The target is a DUF493 domain-containing protein.

Target sequence: MDGHDPKDLLDFPCHYQFKAIGLADDSFRDGIVAAAGKITPVPEDAIKCSPSGKGTYQSVSLLLTLHNYQQLTDIYAAMRLVAGLKMLL

Starting nanobody, numbered sequentially along the chain: EVQLLESGGGEVQPGGSLRLSCAASGFTFVLSTLSWYRQAPGKQREWVSVIALPDVTTYAESVKGRFTISRDNAKNTLYLQMSSLRAEDTAVYYCAKLDLRGGDSGYYWGQGTLVTVKP

A model of the two together, with the target as the first chain:
């Protein structure tokens, strides 16, 4: 067991930070929050937004409690579909 | 100590291909978000591609369909497969590890590898 699979190294439940960079408008931020919300509750205090790329873009960070690896994969899959997304971290 | 060492750069004709490698150590590779950046002469460093859990990839628009980021967790090595290379791809390419606890100052960088696409 060399620990080459992330499922083997993550202990659930865990706190996981998702970070997405995209267009600096409310529709992108709201889209990221809604995407994650399909899989797990996103309380307001889990959300952090900040300017990026000289204000052309924004960083939307969600610090969420995940109970299993499937939630992690489902949240990333949903976030990939959000309009205005430039980068998923 | 985090270490990142890029290799595989060189000279290539337009339309050609190169594969860049980044040997990594000093951190839990399989759990990390890793990226490629590049800096052309006289320009600011620009993001090229990133791979996050669970091997979720995103790309800069200028390289979509031509570049593929991947990693080998057993070898602690990040790759960038570049194809259909163009003169504007000429740059020093950097491997980066993101520290998700911080802002922009949380990046760890390699020394870079030069890619030259000759006209």
């Amino acid at each position: 067991m060399d620990g080459h699979d992330p499922k083997d190294l993550l202990d659930f439940p865990c706190h996981y930070q998702f970070k997405a960079i995209g267009l600096a408008d409310d529709s992108f931020r709201d889209g990221i929050v809604a995407a994650a919300g399909k899989i797990t509750p996103v309380p307001e205090d889990a959300i952090k937004c900040s300017p990026s790329g000289k204000g052309t873009y924004q960083s939307v960070s969600l610090l969420l409690t995940l109970h299993n690896y499937q939630q992690l994969t489902d949240i990333y899959a949903a976030m990939r579909l959000v309009a205005g997304l430039k980068m998923l971290l | 100590e985090v270490q990142l060492l890029e290799s595989g750069g060189g000279e290539v004709q337009p339309g050609g291909s190169l594969r860049l490698s980044c040997a990594a150590s000093g951190f839990t590779f399989v759990l990390s978000t890793l990226s490629w950046y590049r800096q052309a002469p006289g320009k600011q460093r620009e993001w090229v591609s990133v791979i996050a859990l669970p091997d979720v990839t995103t790309y800069a628009e200028s390289v979509k369909g031509r570049f593929t980021i991947s990693r080998d967790n057993a070898k602690n090595t990040l790759y960038l497969q570049m194809s259909s290379l163009r003169a504007e791809d000429t740059a020093v390419y950097y491997c980066a590890k993101l520290d998700l606890r911080g802002g922009d100052s949380g990046y760890y960088w390699g020394q870079g590898t030069l890619v030259t696409v000759k006209p």

Every structure and every effect on binding described here comes from computation, and none has been measured.

## Variant 1: V30->A

With V30->A in place in the binder's CDR1, predicted binding rises. Valine lies against target H4, D5, P6 and L9, whereas alanine keeps only P6, and binder P54 also loses contact with target Y76. These losses do not explain the gain, though a branched side chain may crowd this spot. This variant becomes the running best.

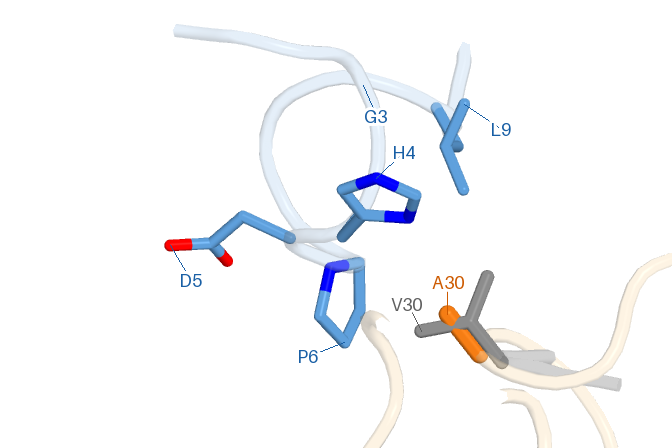
V30->A beside target G3, H4, D5, P6 and L9, with the old side chain gray, the new one orange and target residues blue. Only one of the repeated predictions is pictured each time, with dashes for its possible hydrogen bonds; only those that persist from model to model count as bonds in the text.

## Variant 2: L53->V

For L53->V in CDR2, the direction of predicted binding is steeply downward. Leucine fits against a hydrophobic patch formed by target P6, Y16 and L72, and with valine the binder cannot be placed reliably. Valine is shorter and branches nearer the backbone, so it may fit the patch poorly from the loop as it stands. The running best is unchanged.

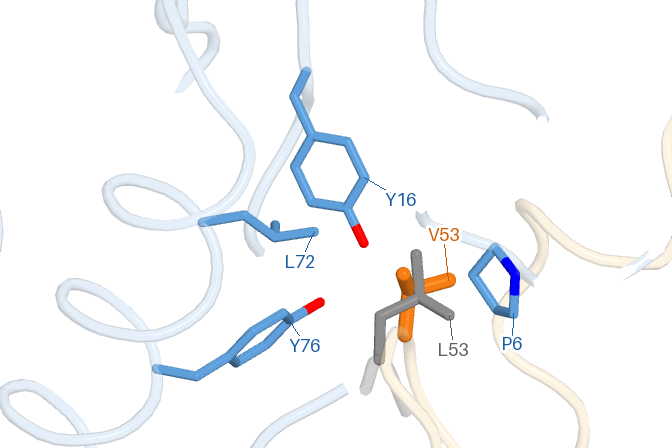
L53->V with target P6, Y16, L72 and Y76.

## Variant 3: L53->V and V56->A

With the running best as the baseline, pairing L53->V with V56->A greatly lowers predicted affinity. In CDR2, L53 meets target P6, Y16 and L72, while V56 rests on target Y76. Trimming both leaves no dependable model of the complex. Since L53->V alone has the same effect, the cost of V56->A is unknown. Neither is kept.

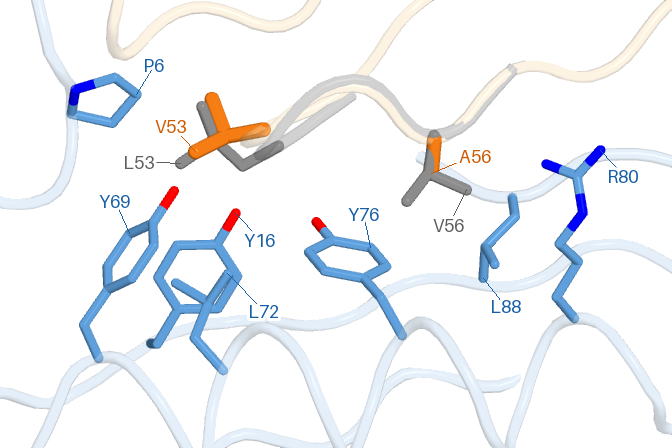
L53->V and V56->A laid onto the earlier design's pose, near target P6, Y16, L72, Y76 and R80.

## Variant 4: T33->I and S105->E

Consider T33->I in CDR1 with S105->E in CDR3. Relative to the running best, predicted affinity is raised. Isoleucine keeps threonine's contact with target L89 and offers it a wholly nonpolar surface. Serine has no stable partner, but glutamate forms a salt bridge with target K19. Binder L53 meanwhile loses target P6. Either substitution could account for the gain, and both carry forward.

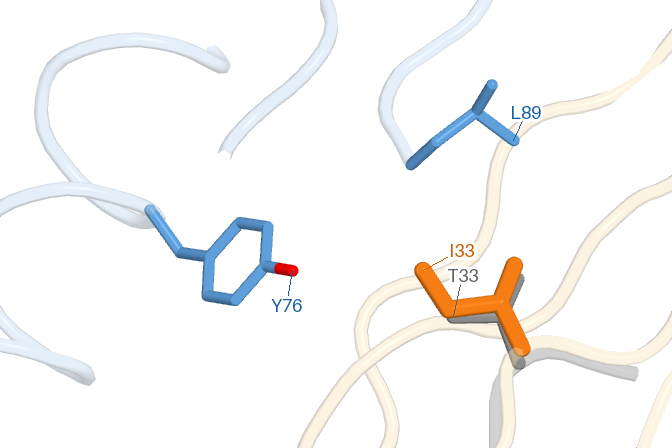
T33->I beside target Y76 and L89.

## Variant 5: L53->P

With L53->P in place, predicted binding falls sharply. The CDR2 leucine contacts target Y16 and L72, while the proline variant finds no convincing position on the target. Proline has less reach and constrains the backbone, and next to binder P54 it probably distorts the loop. The running best keeps L53.

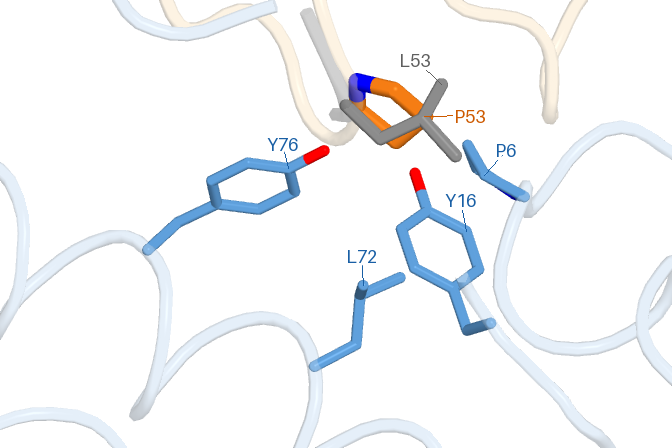
L53->P with target P6, Y16, L72 and Y76.

## Variant 6: L98->I

For L98->I in CDR3, predicted binding moves upward. Leucine sits against target L89, which isoleucine only grazes, and the binder's framework residue W47 gains contact with target K86. The side chains are equal in size, so the different branching may let the surrounding surface settle better. I98 joins the running best.

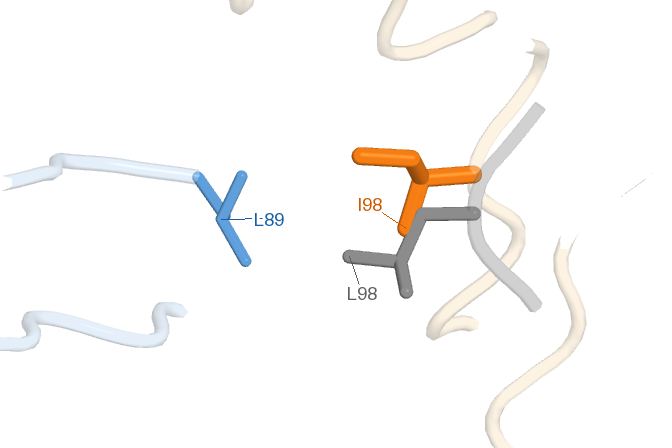
L98->I beside target L89.

## Variant 7: L31->S and V56->D

Against the running best, L31->S in CDR1 together with V56->D in CDR2 greatly lowers expected affinity. L31 covers target P6, L9 and L10, and V56 touches target Y76. After the change, the binding arrangement is uncertain. Serine gives up nonpolar surface and aspartate is costly to bury, so either could be responsible. Both are dropped.

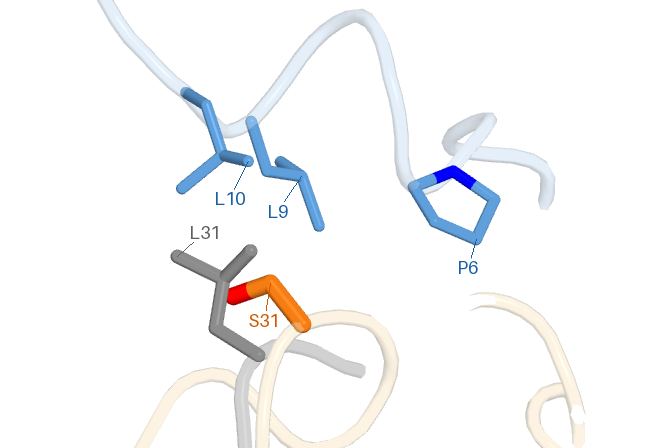
L31->S with target P6, L9 and L10.

## Variant 8: L100->V and E105->R

Consider L100->V and E105->R, both in CDR3. Predicted affinity is about the same as for the running best. L100 contacts target K19 and L89. Valine keeps L89 and trades K19 for Q17, to which its backbone also hydrogen bonds, and binder R101 gains contact with Q17 too. Arginine at 105 loses the salt bridge to the like-charged K19 and finds no lasting partner. The new contacts may offset that loss. Neither substitution carries forward.

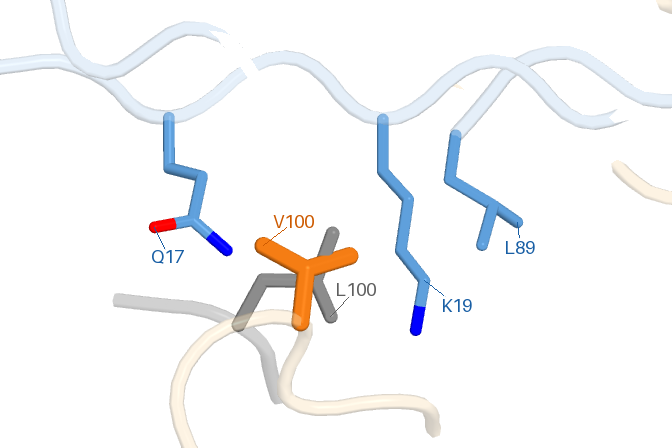
L100->V among target Q17, K19 and L89.

## Variant 9: T28->Y and A30->W

With T28->Y and A30->W in place in CDR1, predicted binding stays roughly level. Tyrosine lies against target L9, which threonine scarcely reaches. Tryptophan gives up alanine's contact with target H4 and makes no consistent replacement.

Elsewhere, binder L53 exchanges target Y16 for Y76, and binder V56 gains target R80. Binder A52 loses target L89, and binder N73 loses its hydrogen bond to the target H4 backbone. Gains and losses plausibly cancel, and the running best stands.

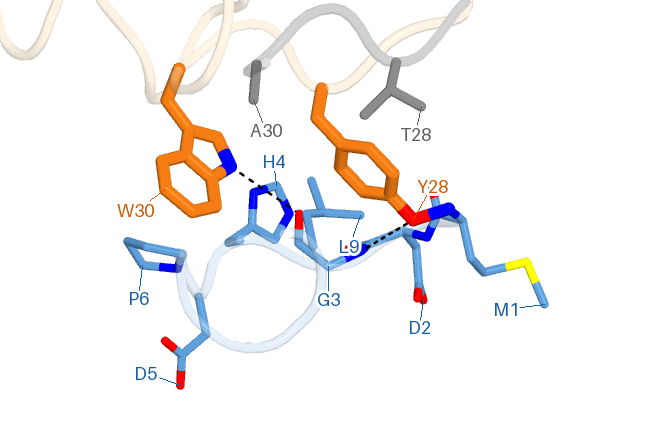
T28->Y and A30->W beside target M1 through P6 and L9.

## Variant 10: A30->V and E105->S

For A30->V with E105->S, both returns to starting residues, the direction of predicted binding is downward. Valine touches target H4, D5, P6 and L9 where alanine touches only H4, and serine forfeits the salt bridge to target K19. The result agrees with the earlier preference for alanine at 30, though the share due to the salt bridge cannot be separated. A30 and E105 stay.

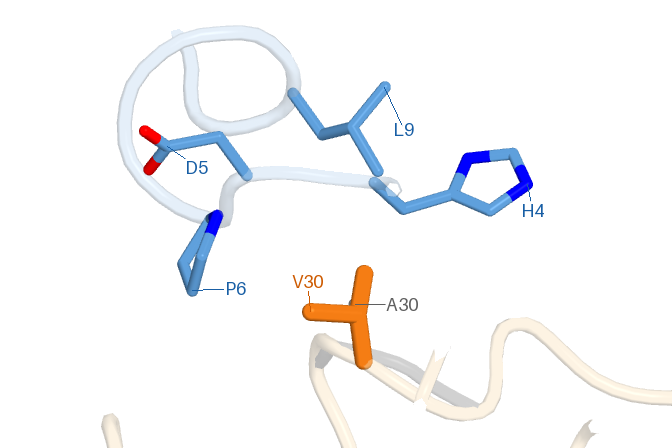
A30->V with target H4, D5, P6 and L9.

## Variant 11: L53->V and P54->A

With the running best as the baseline, L53->V plus P54->A in CDR2 raises predicted affinity. Valine holds leucine's contacts with target Y16 and L72 and adds P6. Proline rests on target T73, while alanine only brushes P6, Y69, L72 and T73. Binder V56 gains target R80 and L88.

Valine at 53 fares very poorly in variants 2 and 3, where proline follows it. Removing that rigid neighbor may let the loop seat a shorter side chain, although positions 33, 98 and 105 also differ from those variants. Both substitutions enter the running best.

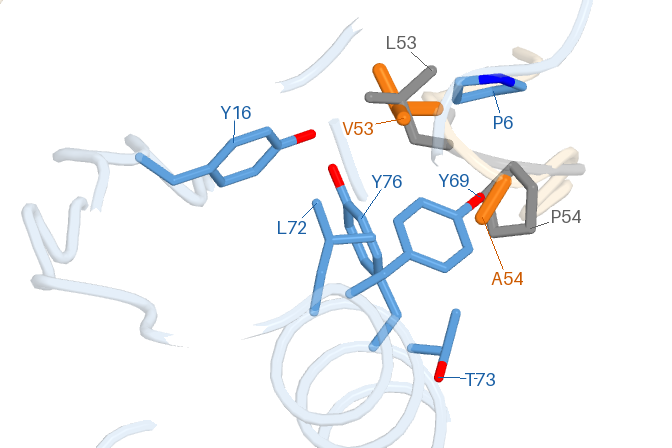
L53->V and P54->A with target P6, Y16, Y69, L72, T73 and Y76.

## Variant 12: A30->F and V50->W

Consider A30->F in CDR1 and V50->W in CDR2. Relative to the running best, modelled affinity is much lower. A30 sits against target H4 and P6, and V50 against target L89. With large rings at both positions, no trustworthy complex emerges. Crowding is a likely cause, but it cannot be assigned to one site. Neither is retained.

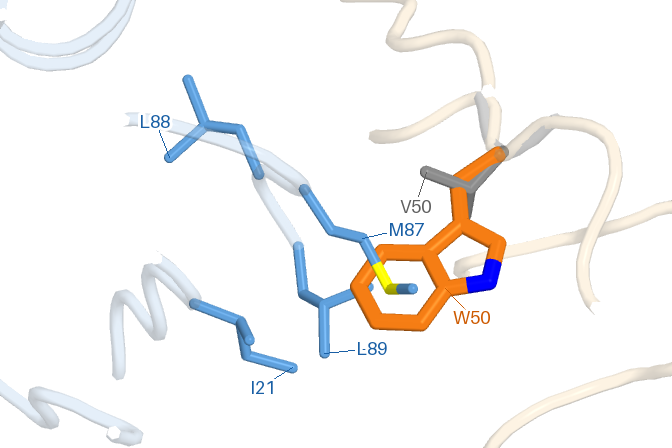
V50->W laid onto the earlier design's pose, with target I21, M87, L88 and L89.

## Variant 13: R101->Q

With R101->Q in place in CDR3, predicted binding stays about level. Arginine makes only glancing contact with target Q17 and K19, and glutamine makes none that persists. Binder V56 also loses target R80. The charge at 101 appears to matter little, and the running best keeps arginine.

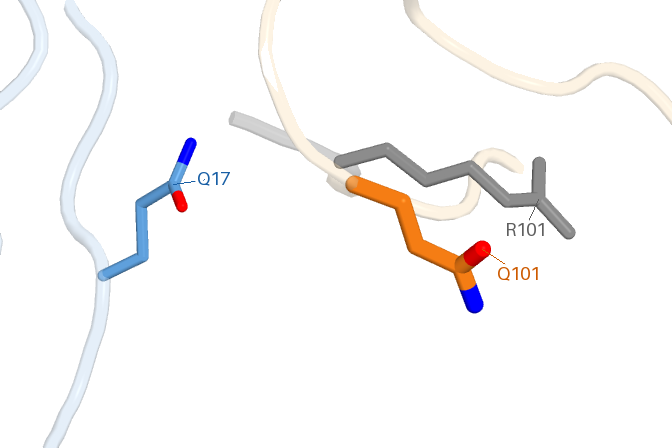
R101->Q near target Q17.

## Variant 14: T58->I

For T58->I in CDR2, predicted binding heads sharply downward. Threonine contacts target M87 and L88 and hydrogen bonds to the L88 backbone. Isoleucine touches target R80 and L88 but has no hydroxyl for that bond. Binder V50 and A52 both lose target L89 and binder V56 loses R80, although binder I98 gains L89. The hydrogen bond probably holds CDR2 aligned with this target strand. T58 stays.

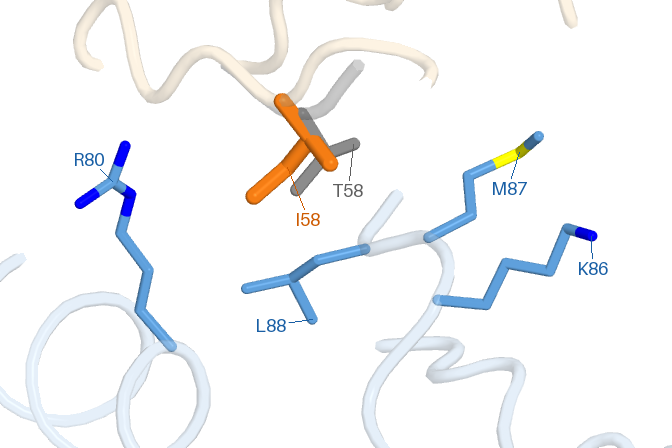
T58->I with target R80, K86, M87 and L88.

## Variant 15: A30->Y

Compared with the running best, A30->Y in CDR1 greatly lowers predicted affinity. Alanine meets target H4 and P6, but tyrosine keeps only P6. Binder N73 loses its hydrogen bond to the H4 backbone, and binder V53 and V56 lose target P6 and L88, respectively. The ring may push the target's N-terminal segment away. Size alone is an incomplete explanation, since tryptophan is tolerated here in variant 9, alongside Y28 and a different CDR2. Alanine is retained.

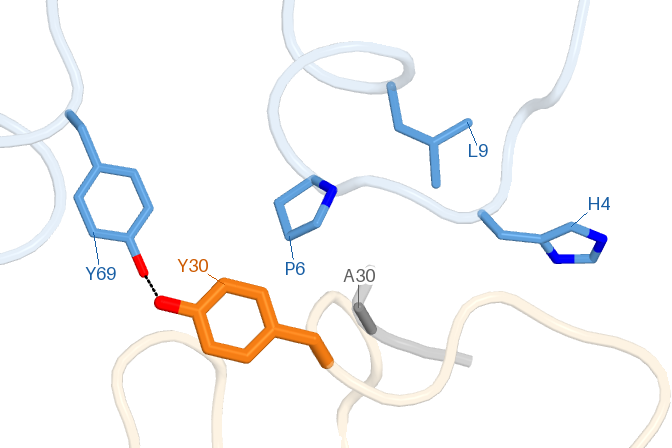
A30->Y with target H4, P6, L9 and Y69.

## Variant 16: L31->F and A52->V

Consider L31->F in CDR1 with A52->V in CDR2. Expected affinity is far below that of the running best. Phenylalanine keeps target L9 and L10 but loses P6, while valine touches target Y76 and L89 just as alanine does. Binder V56 loses target L88, and binder T58 loses target M87. Added bulk at either site may shift CDR2 on the target strand. Neither substitution is kept.

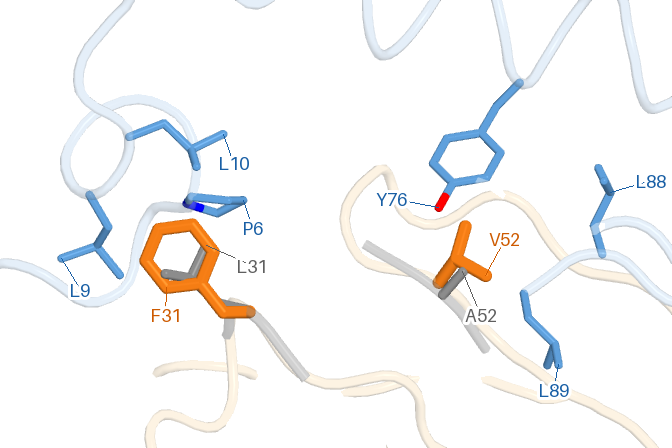
L31->F and A52->V with target P6, L9, L10, Y76, L88 and L89.

## The overall best and what the predictions favor

Variant 11 is the best design overall. It carries V30->A, T33->I, L53->V, P54->A, L98->I and S105->E, has a confidently modelled interface, and is predicted to bind far better than the start.

Final sequence: EVQLLESGGGEVQPGGSLRLSCAASGFTFALSILSWYRQAPGKQREWVSVIAVADVTTYAESVKGRFTISRDNAKNTLYLQMSSLRAEDTAVYYCAKIDLRGGDEGYYWGQGTLVTVKP

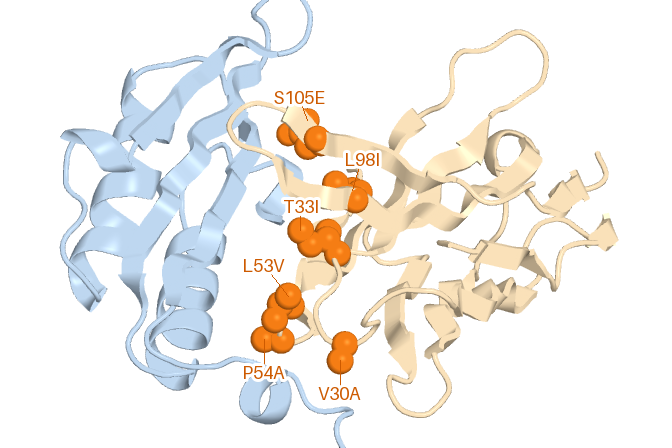
The whole final complex, with the target pale blue, the binder pale orange and side chains that differ from the start as orange spheres.

The predictions favor closely fitted aliphatic side chains against the target's helices and nearby loops. Binder position 30 suits alanine beside target H4 and P6, and 31 suits leucine over P6, L9 and L10. Position 53 needs a hydrophobic residue against target Y16 and L72, with valine favored only in the design that also has A54. Valine at 56 covers target Y76, R80 and L88.

Along the target's strands, binder I33, V50, A52 and L100 surround L89 with nonpolar surface, isoleucine is preferred to leucine at 98, and binder W47 lies against target K86 and M87. The best-supported polar contact is the hydrogen bond from binder T58 to the target L88 backbone. Binder N73 bonds to the target H4 backbone and binder E105 pairs with target K19, though neither contact is tested in isolation.

The predictions argue against losing the hydroxyl at binder position 58, placing proline at 53, shortening L53 while P54 remains, or putting tyrosine at 30. They also disfavor, as pairs, polar residues at 31 and 56, aromatic rings at 30 and 50, and extra bulk at 31 and 52.